The starting design is a 93-residue helical minibinder that lays its first two helices against a bacterial RidA family protein.

Target sequence: MFKPISTNQAPAAIGPYSQAVDLGNMLFISGQIPLDPNTMEFVSEDIEAQTHQVMKNVGAILKEAGLDYQHLAKASIFLDSMDDFSKVNDIYASYLSEPYPARAAVEVSRLPKGAKVEIEAIAVKN

Starting binder: GLLEIMREFVHEVEELLEEVAGDRETQRELSEIMQEAHAELVAIHLEYLARVRRGEGSEEELEREALREMEEILEPAREEFREALERYRRRQQ

Predicted structure:
Amino acid sequence: MFKPISTNQAPAAIGPYSQAVDLGNMLFISGQIPLDPNTMEFVSEDIEAQTHQVMKNVGAILKEAGLDYQHLAKASIFLDSMDDFSKVNDIYASYLSEPYPARAAVEVSRLPKGAKVEIEAIAVKN
Amino acid sequence: GLLEIMREFVHEVEELLEEVAGDRETQRELSEIMQEAHAELVAIHLEYLARVRRGEGSEEELEREALREMEEILEPAREEFREALERYRRRQQ
Repeated sequence: MFKPISTNQAPAAIGPYSQAVDLGNMLFISGQIPLDPNTMEFVSEDIEAQTHQVMKNVGAILKEAGLDYQHLAKASIFLDSMDDFSKVNDIYASYLSEPYPARAAVEVSRLPKGAKVEIEAIAVKN
Repeated sequence: GLLEIMREFVHEVEELLEEVAGDRETQRELSEIMQEAHAELVAIHLEYLARVRRGEGSEEELEREALREMEEILEPAREEFREALERYRRRQQ
């Protein structure tokens, strides 16, 4: 049985999903796009600022579950353009330390609301 | 650049965390110091990006200002690391 996680420090779940679900040992985090949780608007059209906000949203959800970035075991990075990969990767890495989570990065046709980056993640407790 | 300083800081903390791998209390303490400092570095980086976008100076000048601000965050953080490690090492004696 899973427990939904909710915090007002990450964008509200407006739809049939939770910000994350806690399975006890593992936390499944819904894909985060660069919405400001207070305004529900993109923080910027700049990819670097968008990536920081995505990571902040992931971090807020982790914190609500009693975890931090060090608990990330898997991250999936979705980009509207692979031209942004290097900048996204550098900022993403600045939130992490070894051991790094498993990761995929792919280009997609379109992201929600025209975001340039989306990250979904799995965290493991302990 | 700014991202390089942030990455170097994370690497520095990784090395410290490995040094104290057998002591969860010290690891938690170092991680908390790191997370607080990193949040401030991110805020500086975001302000730099915003100032560049607004044209508030040359990128070179704005980068130098941001680097100075980051060093002001990093100096006390490194002192806190040293203090935490000193307490750990004394407990190991």

On binder helix 1, Leu3, Met6, Val10 and Glu14 run along the target's Ile91, Ser94, Ser97 and Glu98. On helix 2, Gln35 and His38 hydrogen-bond to the target's Asp68 and Ser94 backbone, while Val42, His45, Leu46 and Leu49 cover the area around its Glu48, Ala49, His52 and Tyr95. All structures and binding outcomes here are computed, not measured. Each round makes substitutions in the binder and is compared with the incumbent, the best design so far.

What happens with M6Y on helix 1 and H38S on helix 2? Predicted affinity falls. In the starting design both positions touch the target's Ser94, and His38 also meets its Tyr95. The variant cannot be placed reliably, and neither substitution can be blamed alone.

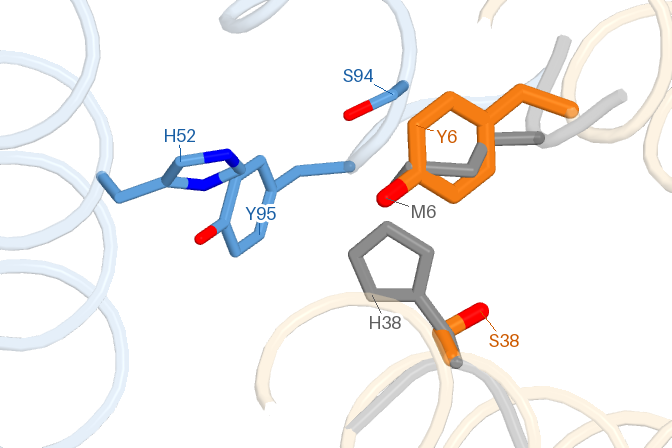
H38S and M6Y near the target's His52, Ser94 and Tyr95, with old side chains gray, new ones orange and target residues blue. In every panel, a dashed line is a polar contact in that particular model; some don't hold up in repeat predictions, and the text doesn't count them.

How does L46R on helix 2 fare? It is predicted to bind more weakly. Leu46 rests against the target's Ala49 and His52. A long, charged arginine may suit that patch poorly, though the variant's placement is too uncertain to tell.

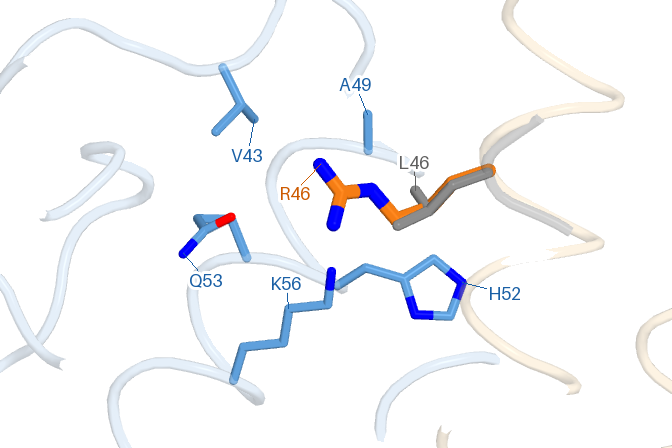
L46R beside the target's Ala49, His52, Gln53 and Lys56.

What does R7I do on helix 1? Predicted affinity is lower. Arg7 only grazes the target's Asp90, but isoleucine gives up a potentially useful opposite charge. No dependable binding arrangement emerges.

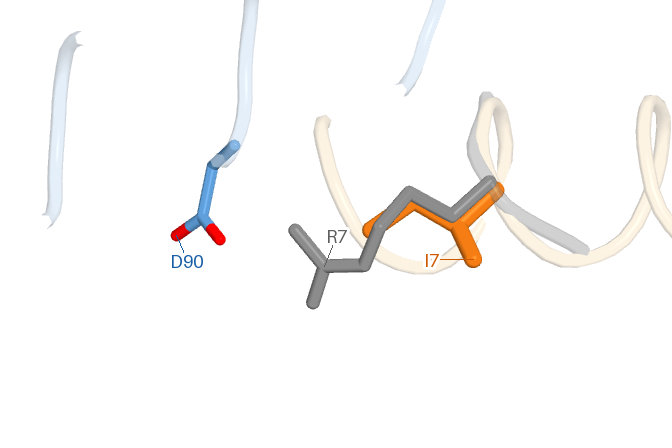
R7I with the target's Asp90.

And R53Y, on helix 2? This is expected to be a weaker binder. Arg53 brushes the target's Glu45 and Asp46, so losing its positive charge may matter, although the new contacts are unresolved.

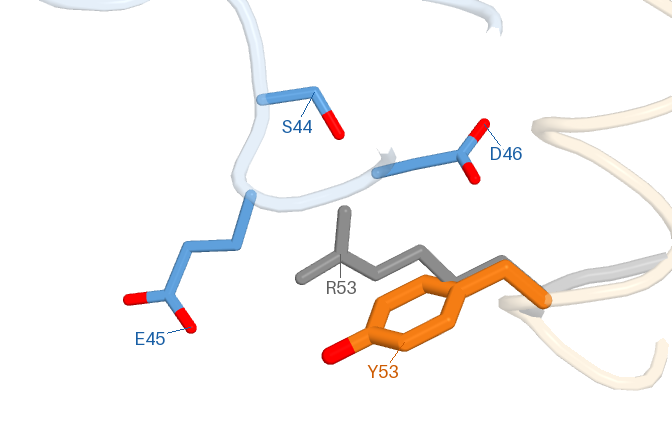
R53Y near the target's Ser44, Glu45 and Asp46.

What of H38Y together with R53M? The modelled interface deteriorates, with no trustworthy placement. The pair removes both the histidine that bonds to the target's Ser94 backbone and the arginine near its acidic loop. Either could be responsible.

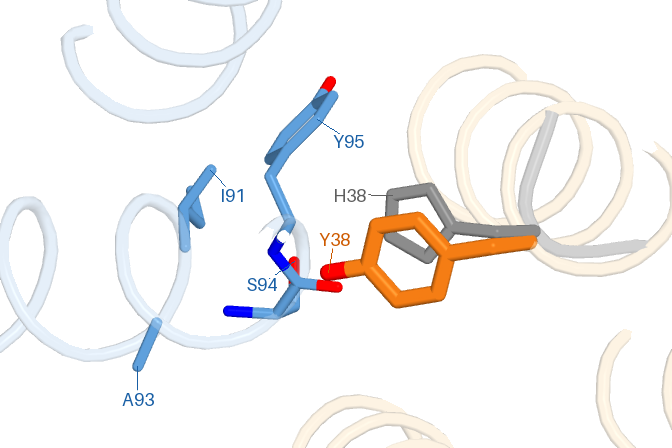
H38Y beside the target's Ile91, Ala93, Ser94 and Tyr95.

How does helix 2 respond to H45N? Predicted affinity falls. His45 hydrogen-bonds to the target's His52, and the shorter asparagine may not reach as far. This variant is also poorly placed, so the starting design remains the incumbent.

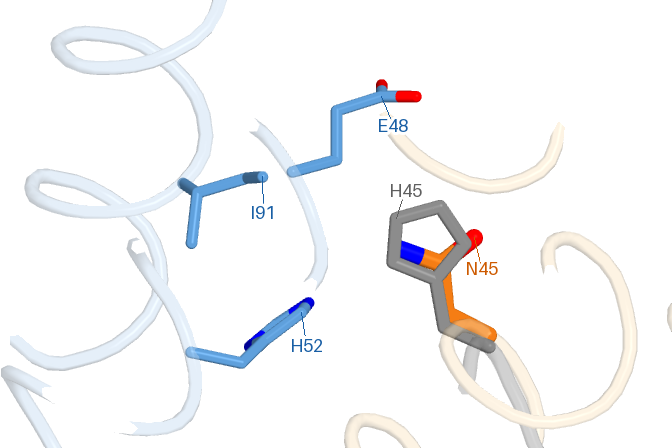
H45N near the target's Glu48, His52 and Ile91.

What follows from E14Q on helix 1? Predicted affinity rises, and this becomes the incumbent. Glu14 bonds to the backbone of the target's Glu98 but puts two negative charges close together. Neutral Gln14 only skims the target's Gln70 and Ser97, so relief of repulsion probably helps. The binder's Arg7 also gains contact with Ala93, and its Arg53 forms a salt bridge with Asp46.

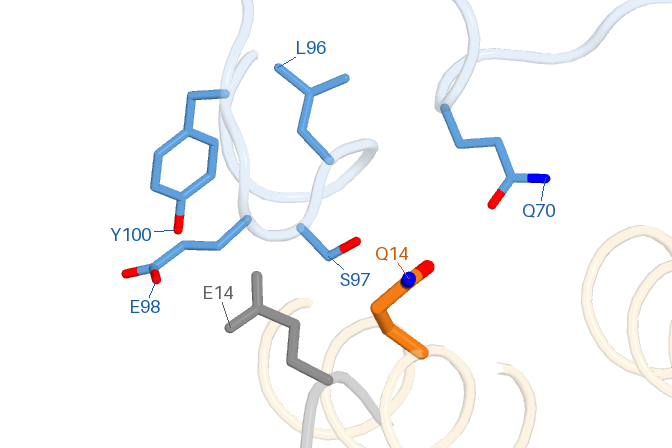
E14Q among the target's Gln70, Ser97, Glu98 and Tyr100.

What comes of M34K on helix 2? It is predicted to bind far more tightly and is carried forward. Met34 has no lasting contact, whereas Lys34 hydrogen-bonds to the backbone of the target's Ser94 and Leu96. Lysine's long reach and amino group suit exposed carbonyl oxygens at the end of a helix. The binder shifts, and its Arg7 leaves Ala93 for a salt bridge with the target's Asp90.

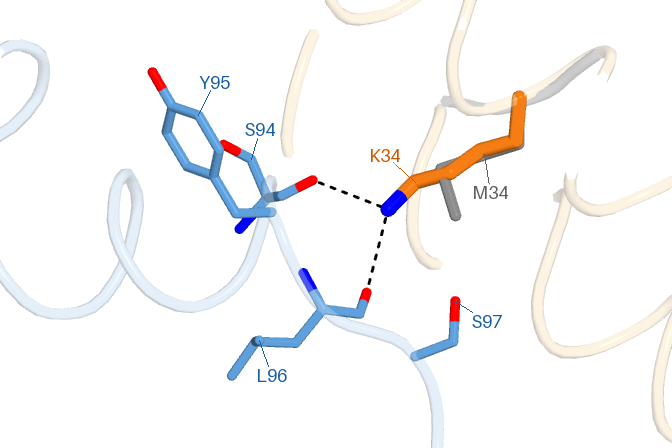
M34K beside the target's Ser94, Tyr95, Leu96 and Ser97.

How does V42M on helix 2 compare? Predicted affinity is much lower. Val42 lies against the target's His52, and methionine extends to Lys56 and Tyr95 as well. The added contacts do not explain the loss, though a compact side chain may simply fit better.

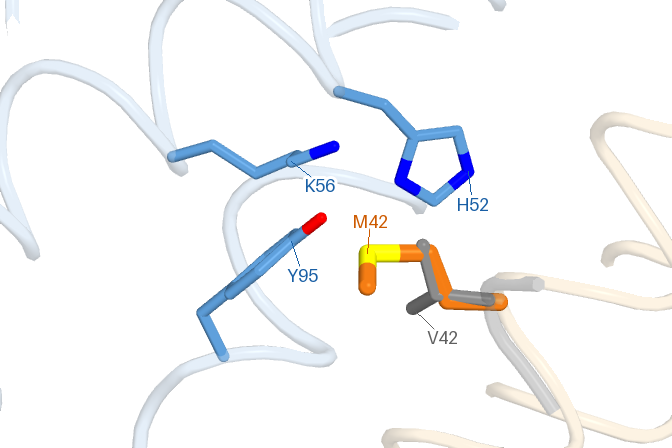
V42M with the target's His52, Lys56 and Tyr95.

What happens when R7F accompanies V42R? The modelled interface deteriorates sharply, and the binder docks differently. Position 7 trades its salt bridge with the target's Asp90 for contacts with Gly59, Lys63, Asp68 and Tyr69. Position 42 moves from the target's His52 to Gln70. The two effects cannot be separated.

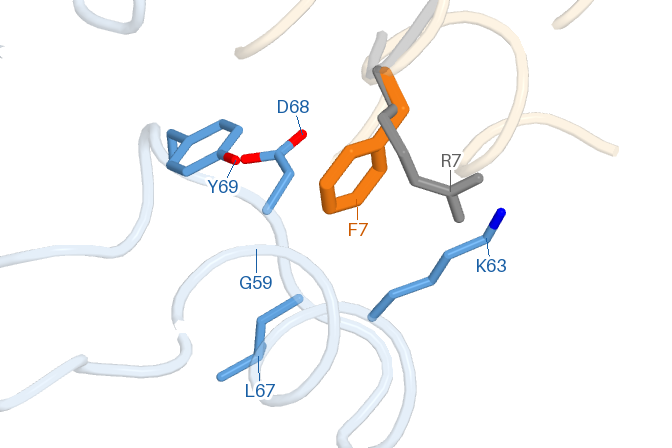
R7F against the target's Gly59, Lys63, Asp68 and Tyr69.

What is the effect of K34L? The variant is expected to be a weaker binder. Leucine's side chain cannot hydrogen-bond, and the links to the target's Ser94 and Leu96 backbone vanish. The binder shifts and its Arg7 loses the salt bridge to Asp90, largely undoing the changes seen with M34K. This supports a role for lysine's charged tip.

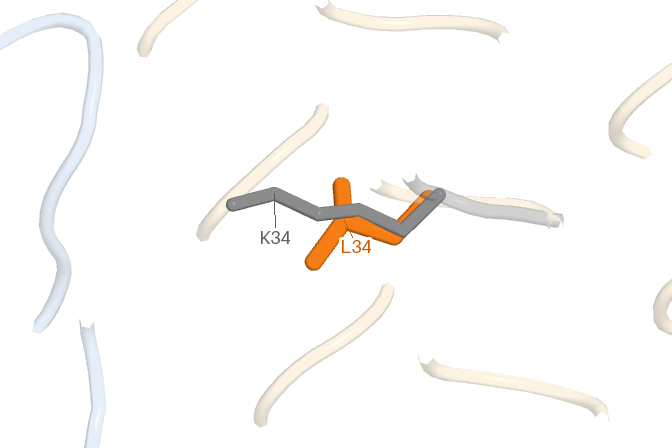
K34L, with no target residue close enough to be drawn.

How do Q14K and H45N fare together? Predicted affinity falls steeply. In the incumbent, Gln14 bonds to the target's Glu98 backbone, and His45 to its Glu48 and His52. Neither replacement keeps a steady contact, and the binder shifts. H45N is unfavorable alone in the earlier round, so the lysine's share is unclear.

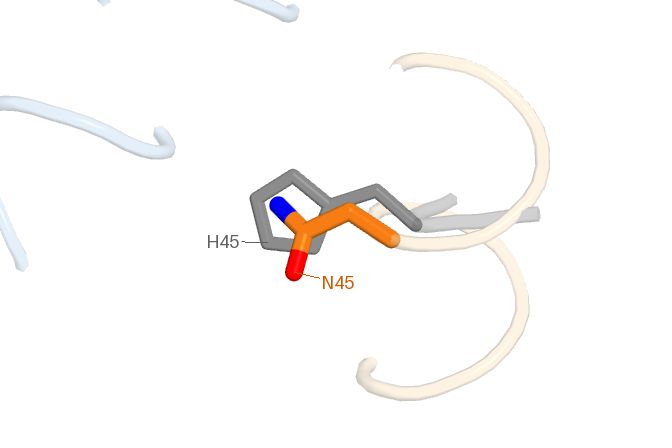
H45N, with no target residue near enough to show.

What about L3Y, at the start of helix 1? It is predicted to bind much more weakly. Leu3 sits against the target's Lys87 and Ile91, while Tyr3 meets Asp90 and Ile91. The binder also loses the backbone hydrogen bonds made by Lys34 and the bond from His45 to the target's Glu48, suggesting that the bulky ring disturbs the wider fit.

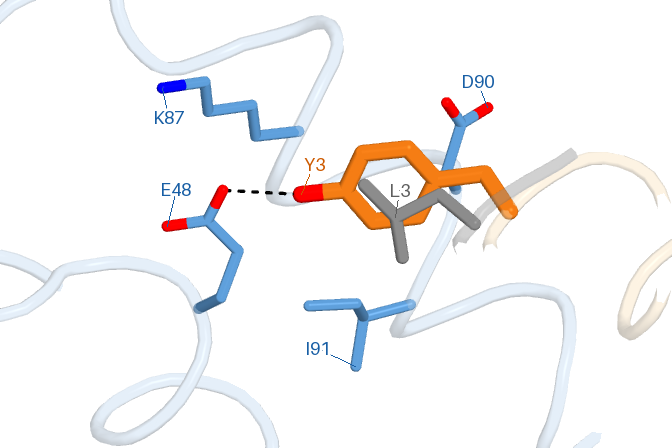
L3Y among the target's Glu48, Lys87, Asp90 and Ile91.

What does L49P do to helix 2? Predicted affinity is lower. Leu49 touches the target's Glu48 and Ala49, but proline holds neither, and the binder's Arg53 loses a hydrogen bond to Ser44. Proline lacks a backbone amide hydrogen and may distort the helix.

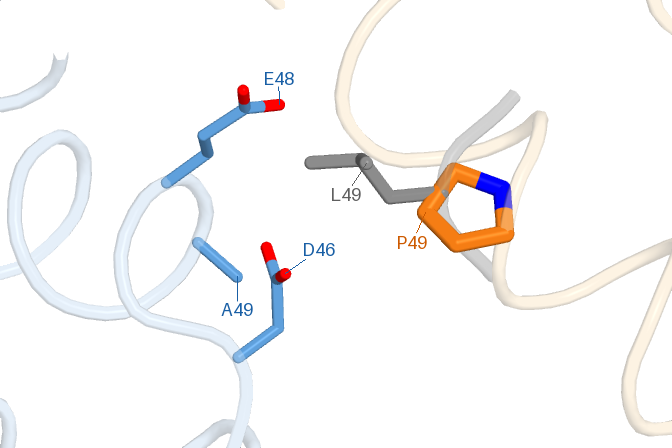
L49P near the target's Asp46, Glu48 and Ala49.

How does H11Q on helix 1 combine with L49S? The modelled interface improves, and both substitutions are carried forward. His11 has no steady partner, whereas Gln11 lies against the target's Ser97 and hydrogen-bonds to its Glu98 backbone. Ser49 keeps contact with the target's Glu48 but not Ala49. The binder shifts, with Arg7 returning from Asp90 to Ala93. The new hydrogen bond is a plausible contributor, but neither change is tested alone.

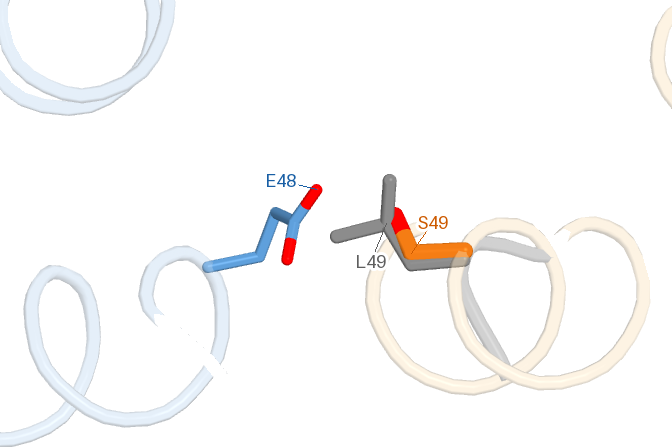
L49S beside the target's Glu48.

What results from Q11A with K34D? This is expected to be a far weaker binder. Ala11 loses the bond to the target's Glu98 backbone and scarcely reaches Ser97. Lys34, by now only grazing the target's Asp68, becomes an aspartate with no steady contact. Both the lost bond and the added negative charge near an acidic surface could contribute.

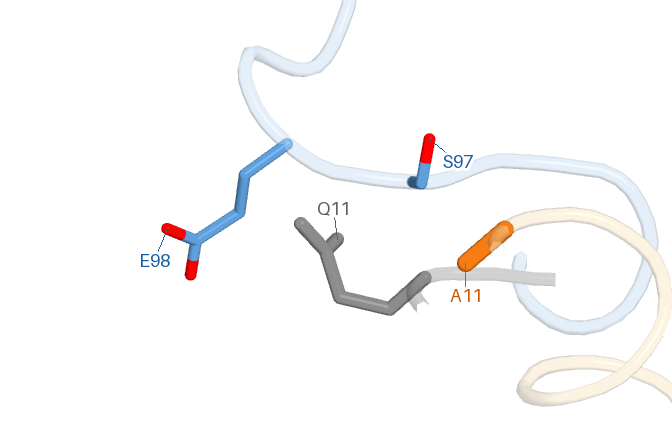
Q11A with the target's Ser97 and Glu98.

What about L3I paired with S49N? Predicted affinity is much lower. Ile3 touches the target's Asp90 and Ile91 just as Leu3 does, while Asn49 has less contact with its Glu48 than serine has. These modest differences do not explain so large a loss.

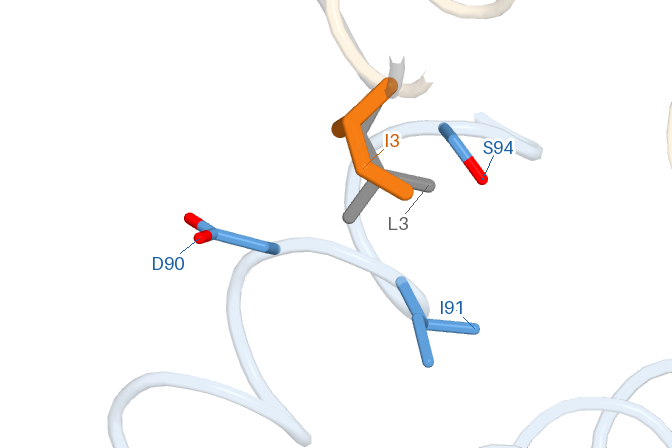
L3I beside the target's Asp90, Ile91 and Ser94.

The best design overall carries H11Q, E14Q, M34K and L49S. It is predicted to bind far more tightly than the starting design, with a confidently modelled interface.

Final binder: GLLEIMREFVQEVQELLEEVAGDRETQRELSEIKQEAHAELVAIHLEYSARVRRGEGSEEELEREALREMEEILEPAREEFREALERYRRRQQ

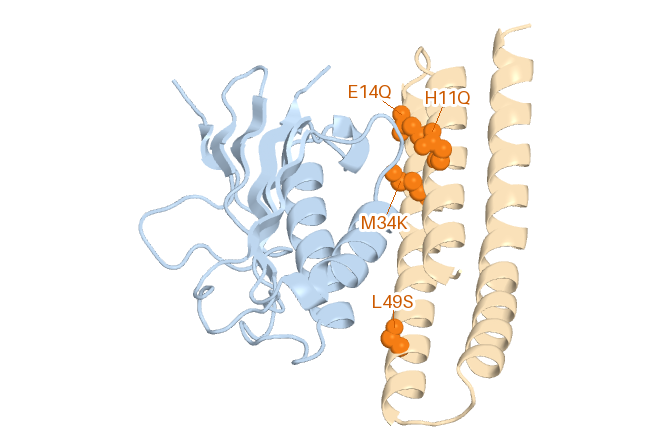
The final complex, with the target pale blue, the binder pale orange and side chains that differ from the start as orange spheres.

Against this target, the predictions favor neutral hydrogen-bonding side chains at binder positions 11 and 14, where glutamines engage the target's Ser97, Glu98 backbone and Gln70. They favor positive charge toward its acidic residues: Arg53 bridges to the target's Asp46 and Glu48, and Arg7 lies near its Asp90. Lysine is preferred at binder position 34, although its backbone hydrogen bonds do not persist in the final model.

The rest of the predicted interface relies on moderately sized nonpolar residues and histidines. The binder's Leu3 meets Asp90 and Ile91, Val10 meets Tyr95 and Leu96, and Val42 and Leu46 flank the target's His52. Binder His38 and His45 hydrogen-bond to the Ser94 backbone and His52 respectively, and a small serine is accommodated at position 49. The predictions argue against larger side chains at binder positions 3 and 42, arginine at 46, asparagine at 45, proline at 49, and negative charge beside the target's Glu98.